Nanobody design against the Mytilus AP complex sigma subunit

The target is the sigma subunit of an AP adaptor complex from the mussel Mytilus, and the sequence used may cover just one domain of it.

Target sequence: MIKFIFLFNKIGKPRIVRFYDNPLESQRITVQKEVSNFCLAHSKQEGILDYKDYTLVYRHYGNLVFAAGITEDENELAVLELLHNLVETLMKYLNKVVSCIIILNMDKVHMILDEMIIEGYISETNQSRILAPLQLLDTVRK

Starting nanobody (VHH, 114 residues): QVQLVESGGGLVQAGGSLRLSCAASGSLSRDSIMGWYRQAPGKQRELVAAIAYDGNAQYADSVKGRFTLSRDNAKNTVYLQMNSLKPEDTAVYYCNVEDEREYWGQGTQVTVSS

In silico complex, binder last:
């Protein structure tokens, strides 16, 4: 399963924080710090690394870092592709995937993640289906 | 250490315009993001607009079409042109720079009277 997905900037400030394994609040803060410090210490654009009791999958994109923690029985390459698909989906909806745009659209980013991942498992990969609820919402509000 | 100097706030009637500026001391990296946040009494601080080093600017929905953000990298200065101001735009406006560290201005009051 996917235990968590984080988006943070190049200085380690969280932009999106999603947990699917419901840890204690103190553990949530600790995990966020550990993941951000670890990813920022590594200069590679993407990686798959074993860390404590989870596998960390991460990808740098612009001034953002996309990170997912997964259980050992989860497909690491499928999760790396999920992070790529998330970036592409965000690009289609937002036109640009940078830290300031994520901040301005946090509710929409959470809606995209809710379509892609259900209870820590990949649920939808088709970008048109992922975006359909947002496109309907945008039509009603205009 | 980066210091931010804000200017341009004040009192204006609804429908009026103001121009905020923020100058950063020292050099900023090409990854730096400059922008403006605002905080009204009793509300959380919210991002109003931000601009990347390449000049790509993004805006909160509440200010799109009324506010324009621009950046002069040679002067390390960001400008916020605020047009068609509404009483709802009344807040303390804070300059923000996100680079290796995060830096904040002291804040400038913008008051829009009805």
């Amino acid at each position: 399963m996917i235990k968590f997905i984080f988006l943070f900037n190049k200085i380690g400030k969280p932009r999106i924080v999603r947990f699917y394994d419901n840890p204690l609040e103190s553990q949530r803060i600790t995990v966020q710090k550990e993941v951000s410090n670890f990813c920022l210490a590594h200069s590679k654009q993407e990686g798959i690394l074993d860390y404590k009791d989870y596998t960390l999958v991460y990808r740098h994109y612009g001034n953002l870092v996309f990170a997912a923690g997964i259980t050992e029985d989860e497909n690491e390459l499928a999760v790396l592709e999920l992070l790529h698909n998330l970036v592409e989906t965000l690009m289609k909806y937002l036109n640009k995937v940078v830290s300031c745009i994520i901040i301005l659209n946090m509710d929409k980013v959470h809606m995209i993640l809710d379509e892609m991942i259900i209870e820590g498992y990949i649920s939808e990969t088709n970008q048109s289906r992922i975006l359909a609820p947002l496109q309907l919402l945008d039509t009603v509000r205009k | 250490q980066v210091q931010l100097v804000e200017s341009g706030g004040g009192l204006v009637q609804a429908g009026g315009s103001l121009r905020l500026s923020c100058a950063a001391s020292g050099s900023l990296s090409r990854d730096s993001i400059m922008g403006w946040y605002r905080q009204a009494p009793g509300k959380q601080r919210e991002l109003v607009a931000a601009i990347a080093y390449d000049g790509n600017a993004q805006y909160a929905d509440s200010v799109k079409g009324r506010f324009t953000l621009s950046r002069d990298n040679a002067k390390n200065t960001v400008y916020l042109q605020m047009n068609s101001l509404k009483p709802e735009d009344t807040a303390v406006y804070y300059c923000n720079v996100e680079d290796e560290r995060e830096y904040w201005g002291q804040g400038t009051q913008v008051t829009v009277s009805s």

The site combines a largely hydrophobic helical surface (Leu94, Cys100, Ile101, Ile103, Leu104) with polar loops carrying Lys10, Lys13, Asn63, Asn95 and Lys96, and with Asn9 and Arg15 on strands. Numbering is sequential along each chain, not by an antibody scheme. Every structure and effect described here is computed, and none is measured. All mutations are in the nanobody, and each variant is built on and compared with the best design so far.

In the E100D variant, the predicted interaction with the target is strengthened. The shorter CDR3 acid still grazes target Ile11 and now also Lys10, while nanobody Ile33 gains contact with target Val98. An acid near a lysine is plausible chemistry, but such light contacts explain little. The mutation is kept.

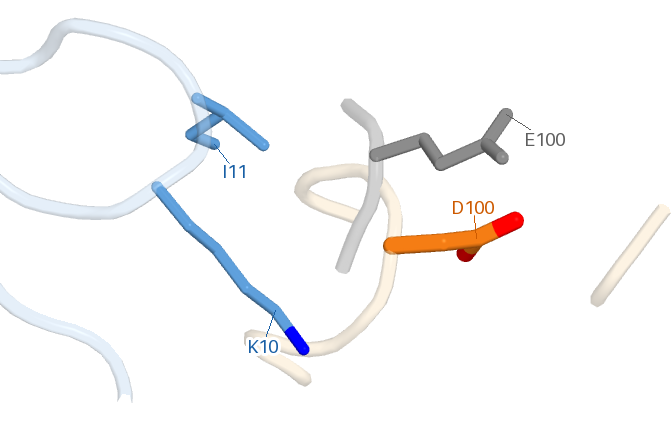
E100D beside target Lys10 and Ile11, with the old side chain gray, the new one orange and target residues blue. Dashes in these pictures mark polar contacts in a single prediction; the text goes by what most predictions agree on, which may be fewer bonds.

I expect from the model that I33G+R101E strengthens binding greatly. In CDR1, Ile33 rested against target Val98 and Cys100, whereas glycine only skims Cys100. CDR3 position 101 brushes target Ile11 either way. Nanobody Asp54 and Asp99 lose salt bridges, but Asp31 meets target Gly62, Asn56 hydrogen bonds to the target's Leu94 backbone, and Asp99 to target Asn63. Removing bulk may let the loops settle differently, though the charge reversal could also contribute. Both mutations carry forward.

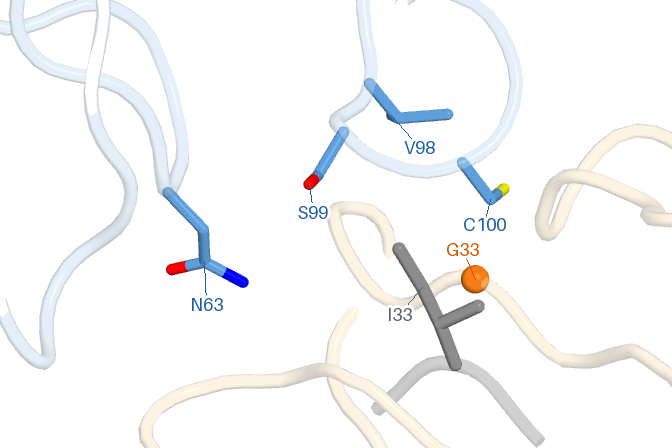
I33G with target Asn63, Val98, Ser99 and Cys100.

Under D31N+D54N+Q58A, interaction with the target is predicted to be favoured. CDR1 position 31 stays against target Gly62. In CDR2, position 54 loosens to light contact with target Asn95 and Lys96, Ala58 keeps target Leu104 but gives up Ile101, and Asn56 gains target Asn95. Neither acid still had a salt bridge, so neutral amides may cost little. The three are kept together, with no way to divide the credit.

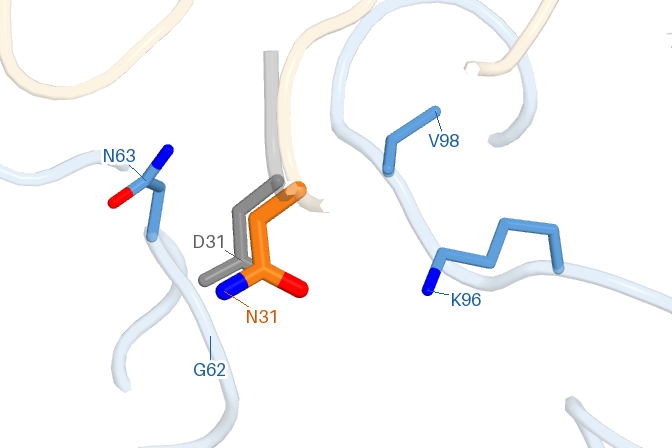
D31N with target Gly62, Asn63, Lys96 and Val98.

With R30D+D100Y, predicted binding stays about where it was. CDR1 Asp30 makes a backbone hydrogen bond to target Lys96, which the arginine only grazed. Tyr100, like the aspartate, lies loosely near target Lys10, Ile11 and Asn63, so the ring seems to find nothing to grip. The pair is not adopted.

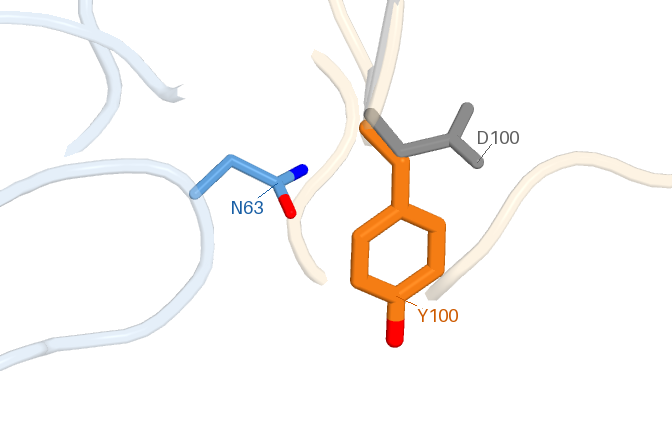
D100Y near target Asn63.

For R30D+N56Y, the prediction is better than for the best design so far. CDR2 Tyr56 keeps the hydrogen bond to the target's Leu94 backbone and widens its contact from Asn95 alone to Leu94, Asn95, Lys96 and Ile101. Asp30 remains marginal. Hydrogen bonding to target Asn63 passes from nanobody Asp99 to the Asn31 backbone. The ring's broad contact is the likelier source of the gain, although it is not isolated here. Both mutations carry forward.

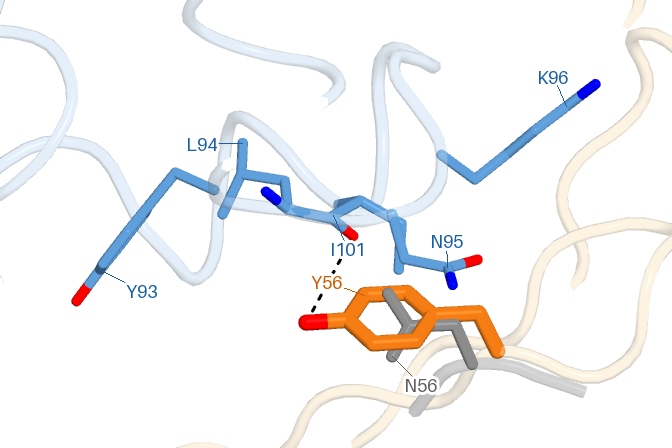
N56Y with target Tyr93, Leu94, Asn95, Lys96 and Ile101.

In the G33F+D100K+E102I variant, the modelled interaction is severely weakened, and the nanobody cannot be placed reliably. Phenylalanine may crowd the spot where Gly33 approaches target Asn63 and Cys100. Lys100 would bring like charge toward target Lys10, and Ile102 cannot keep the CDR3 salt bridge to target Lys13. Any of these could be responsible.

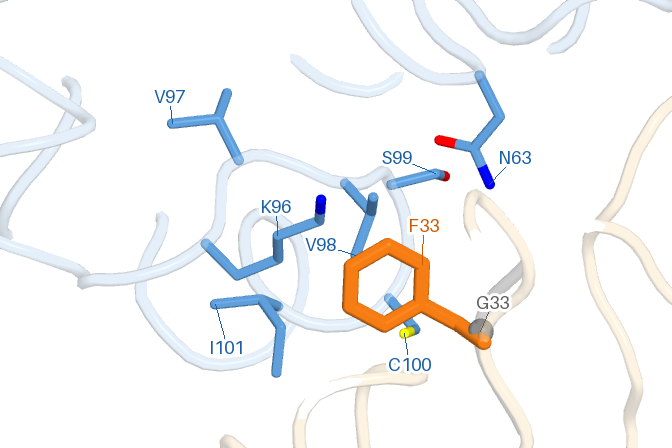
G33F laid onto the earlier design's pose, with target Asn63 and the stretch from Lys96 to Ile101.

My reading of the prediction is that G33L+D100L weakens binding sharply, again with no dependable binding geometry. Position 100 had only light contact with target Lys10 and Ile11 and has already accepted tyrosine, so I suspect the added bulk at position 33, facing target Cys100.

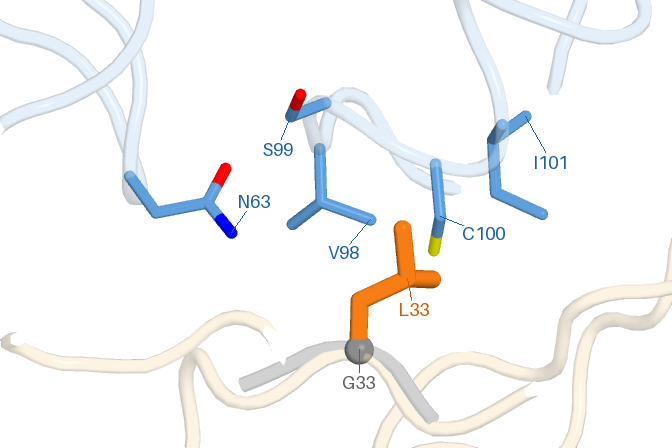
G33L laid onto the earlier design's pose, with target Asn63, Val98, Ser99, Cys100 and Ile101.

Under Y56R, interaction is expected to be disfavoured. Arginine preserves the hydrogen bond to the target's Leu94 backbone but loses the ring's close fit against Leu94, Asn95, Lys96 and Ile101. This single change suggests that the hydrogen bond is only part of what tyrosine offers. A positive charge near target Lys96 may also hurt.

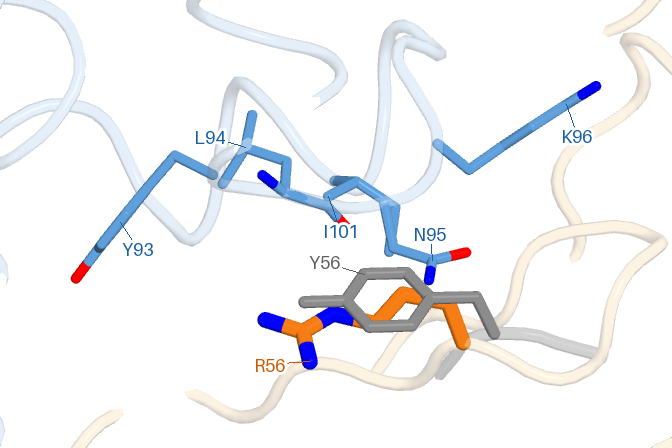
Y56R with target Tyr93, Leu94, Asn95, Lys96 and Ile101.

With A52K+D99E, predicted binding drops steeply, and the model settles on no trustworthy arrangement. CDR2 Ala52 sat against target Lys96, where a long, positive side chain could both crowd and repel. Lengthening Asp99, loosely near target Lys10 and Asn63, looks milder but is not tested alone.

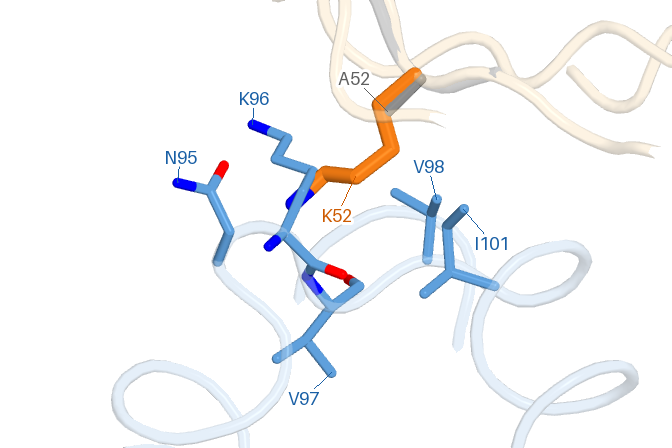
A52K laid onto the earlier design's pose, with target Asn95, Lys96, Val97, Val98 and Ile101.

For N31D+S32D+Y53R, the computed result is far worse. CDR1 Asp32 gains a salt bridge to target Lys10 and a hydrogen bond to Asn63, but position 31 loses its backbone bond to that asparagine. CDR2 position 53 has no lasting target contact in either form. Nanobody Glu98 leaves target Asn9 for Val98 and Ser99, and Asn54 comes off target Lys96. The new salt bridge apparently cannot offset these disturbances.

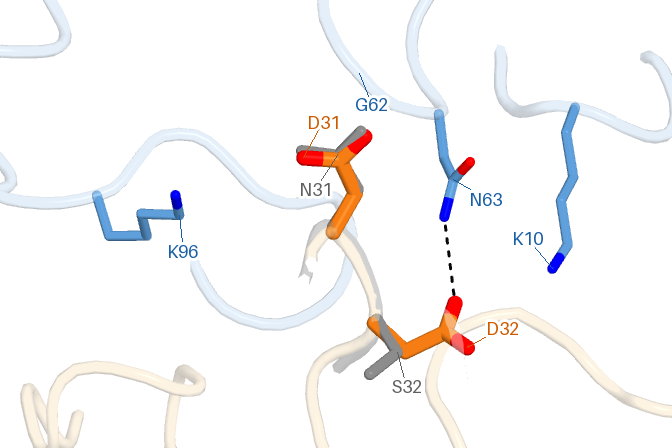
N31D and S32D with target Lys10, Gly62, Asn63 and Lys96.

In the A52I+E102A variant, the predicted interaction is much weaker. Ile52 still meets target Lys96, but Ala102 forfeits the salt bridge to target Lys13. The nanobody shifts, pulling Asn31 from target Gly62 and Asn54 from target Asn95 and Lys96, and bringing its Asp61 near the like-charged target Asp107. Either extra bulk or the missing salt bridge could drive the movement.

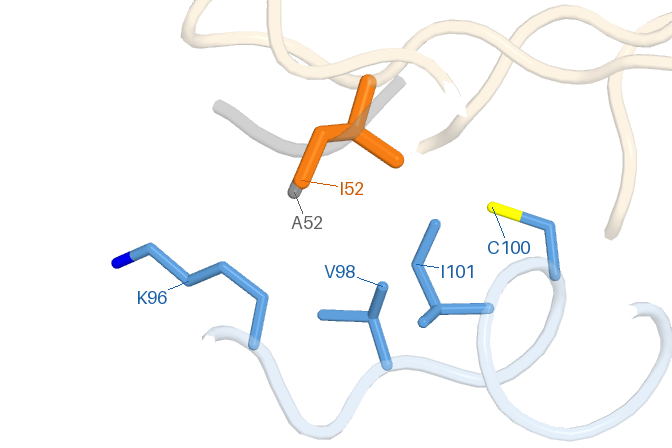
A52I with target Lys96, Val98, Cys100 and Ile101.

I expect G33R+I51V to weaken binding greatly, since the model finds no credible placement. Gly33 and CDR2 Ile51 both lay lightly against target Cys100. Valine merely trims a methyl group, whereas arginine brings bulk and charge to what appears to be a tight space.

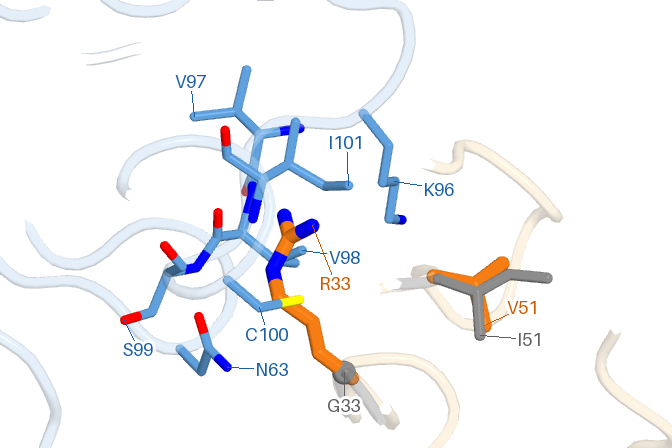
G33R and I51V laid onto the earlier design's pose, with target Asn63 and the stretch from Lys96 to Ile101.

Under N31D+G33V+Y53R, the predicted interaction is strongly disfavoured. Val33 touches target Val98 and Cys100, as the original isoleucine did. Asp31 loosens from target Gly62 and loses the backbone bond to Asn63, while Arg53 stays clear of the target. Nanobody Asn54 and Glu98 lose close contact with target Lys96 and Asn9, respectively. Those losses also accompanied N31D+S32D+Y53R, so valine need not be the cause.

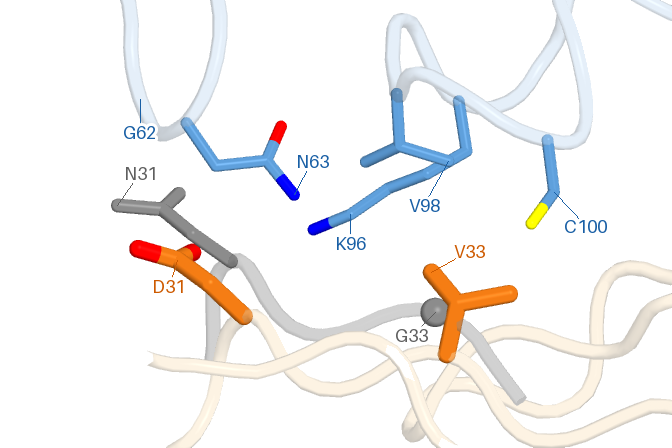
N31D and G33V with target Gly62, Asn63, Lys96, Val98 and Cys100.

With I51V alone, predicted binding stays essentially put. Valine skims target Cys100 as isoleucine did, and nanobody Glu102 lies more closely against target Lys13. The mutation is not kept, but its neutrality points to arginine as the problem in G33R+I51V.

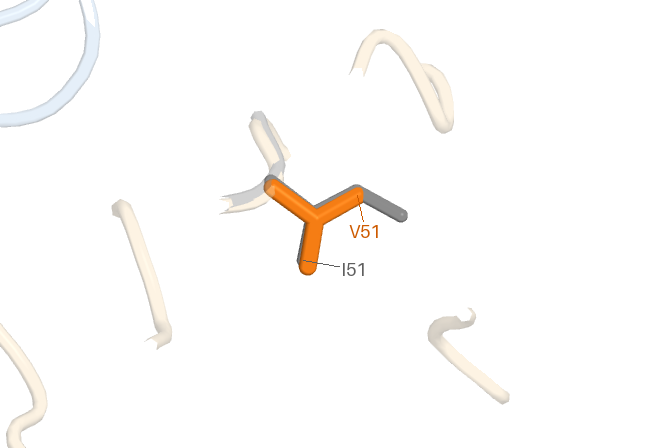
I51V, with no target residue close enough to be drawn.

For D99S+D100G, the prediction is worse than for the best design so far. Both CDR3 positions lose their light contact with target Lys10, although the Gly100 backbone hydrogen bonds to target Asn63. Nanobody Tyr56 loses its bond to target Leu94 and its contact with Lys96. Removing negative charge or loosening the loop may disturb the fit across the site.

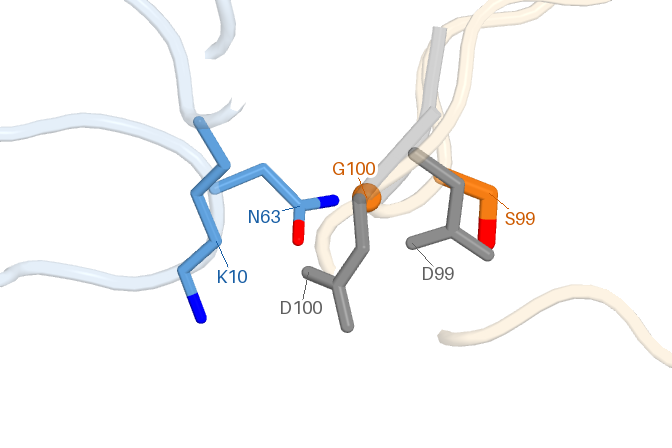
D99S and D100G with target Lys10 and Asn63.

In the N54R+D100W variant, the modelled interaction is greatly weakened. Asn54 hydrogen bonded to target Asn95 and rested on Lys96, while arginine holds neither, perhaps repelled by the lysine. Trp100 leans on target Lys10, but nanobody Asn31 leaves target Gly62. The loss at position 54 is the clearer explanation, though tryptophan may share the blame.

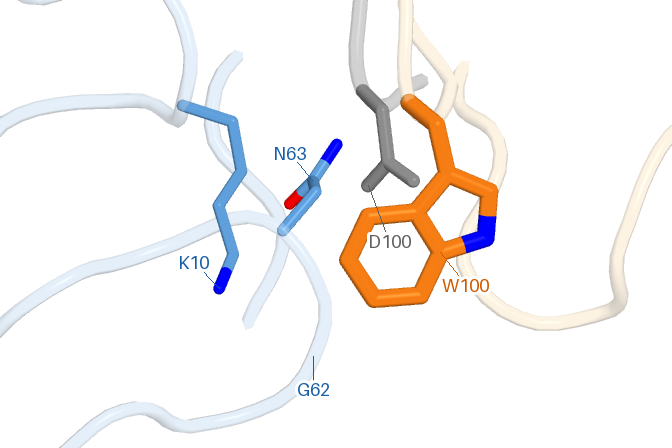
D100W with target Lys10, Gly62 and Asn63.

The overall best is the design reached with R30D+N56Y, which carries R30D+D31N+I33G+D54N+N56Y+Q58A+E100D+R101E. It is predicted to bind far better than the start, with a confidently modelled interface.

Final sequence: QVQLVESGGGLVQAGGSLRLSCAASGSLSDNSGMGWYRQAPGKQRELVAAIAYNGYAAYADSVKGRFTLSRDNAKNTVYLQMNSLKPEDTAVYYCNVEDDEEYWGQGTQVTVSS

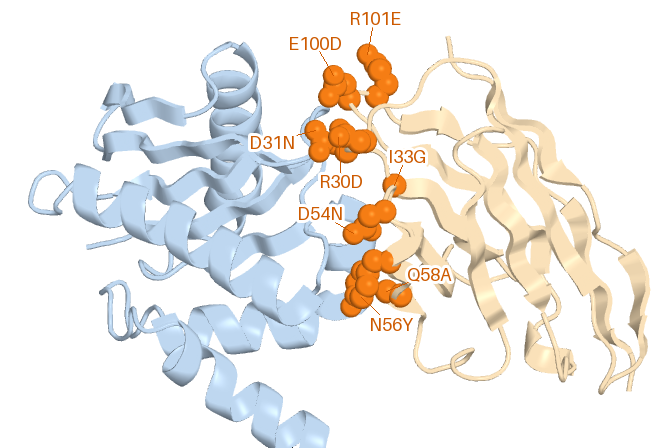
The final complex, with the target pale blue, the nanobody pale orange and side chains that differ from the start as orange spheres.

The predictions favor a nanobody that covers the target's Cys100, Ile103 and Leu104 with framework Leu47 and small CDR2 residues, Ala50 and Ala58. Around target Leu94 to Lys96, they favor tyrosine at position 56, asparagine at 54 and alanine at 52. In CDR1, they favor glycine at 33, with Asn31 against target Gly62 and Asn63. On the basic side of the site, the favored design keeps Glu98 paired with target Arg15 and hydrogen bonded to Asn9 and Ser99, Glu102 paired with target Lys13, and aspartates at 99 and 100 near target Lys10. Only the preferences at 56 and 100 have direct support from single mutations, so the others are less certain.

The predictions argue against bulk at nanobody positions 33 and 52, positive charge facing target Lys96, stripping acids from CDR3, and combining N31D with Y53R. Framework Lys64 remains close to the like-charged target Lys108, and no variant tests whether changing it would help.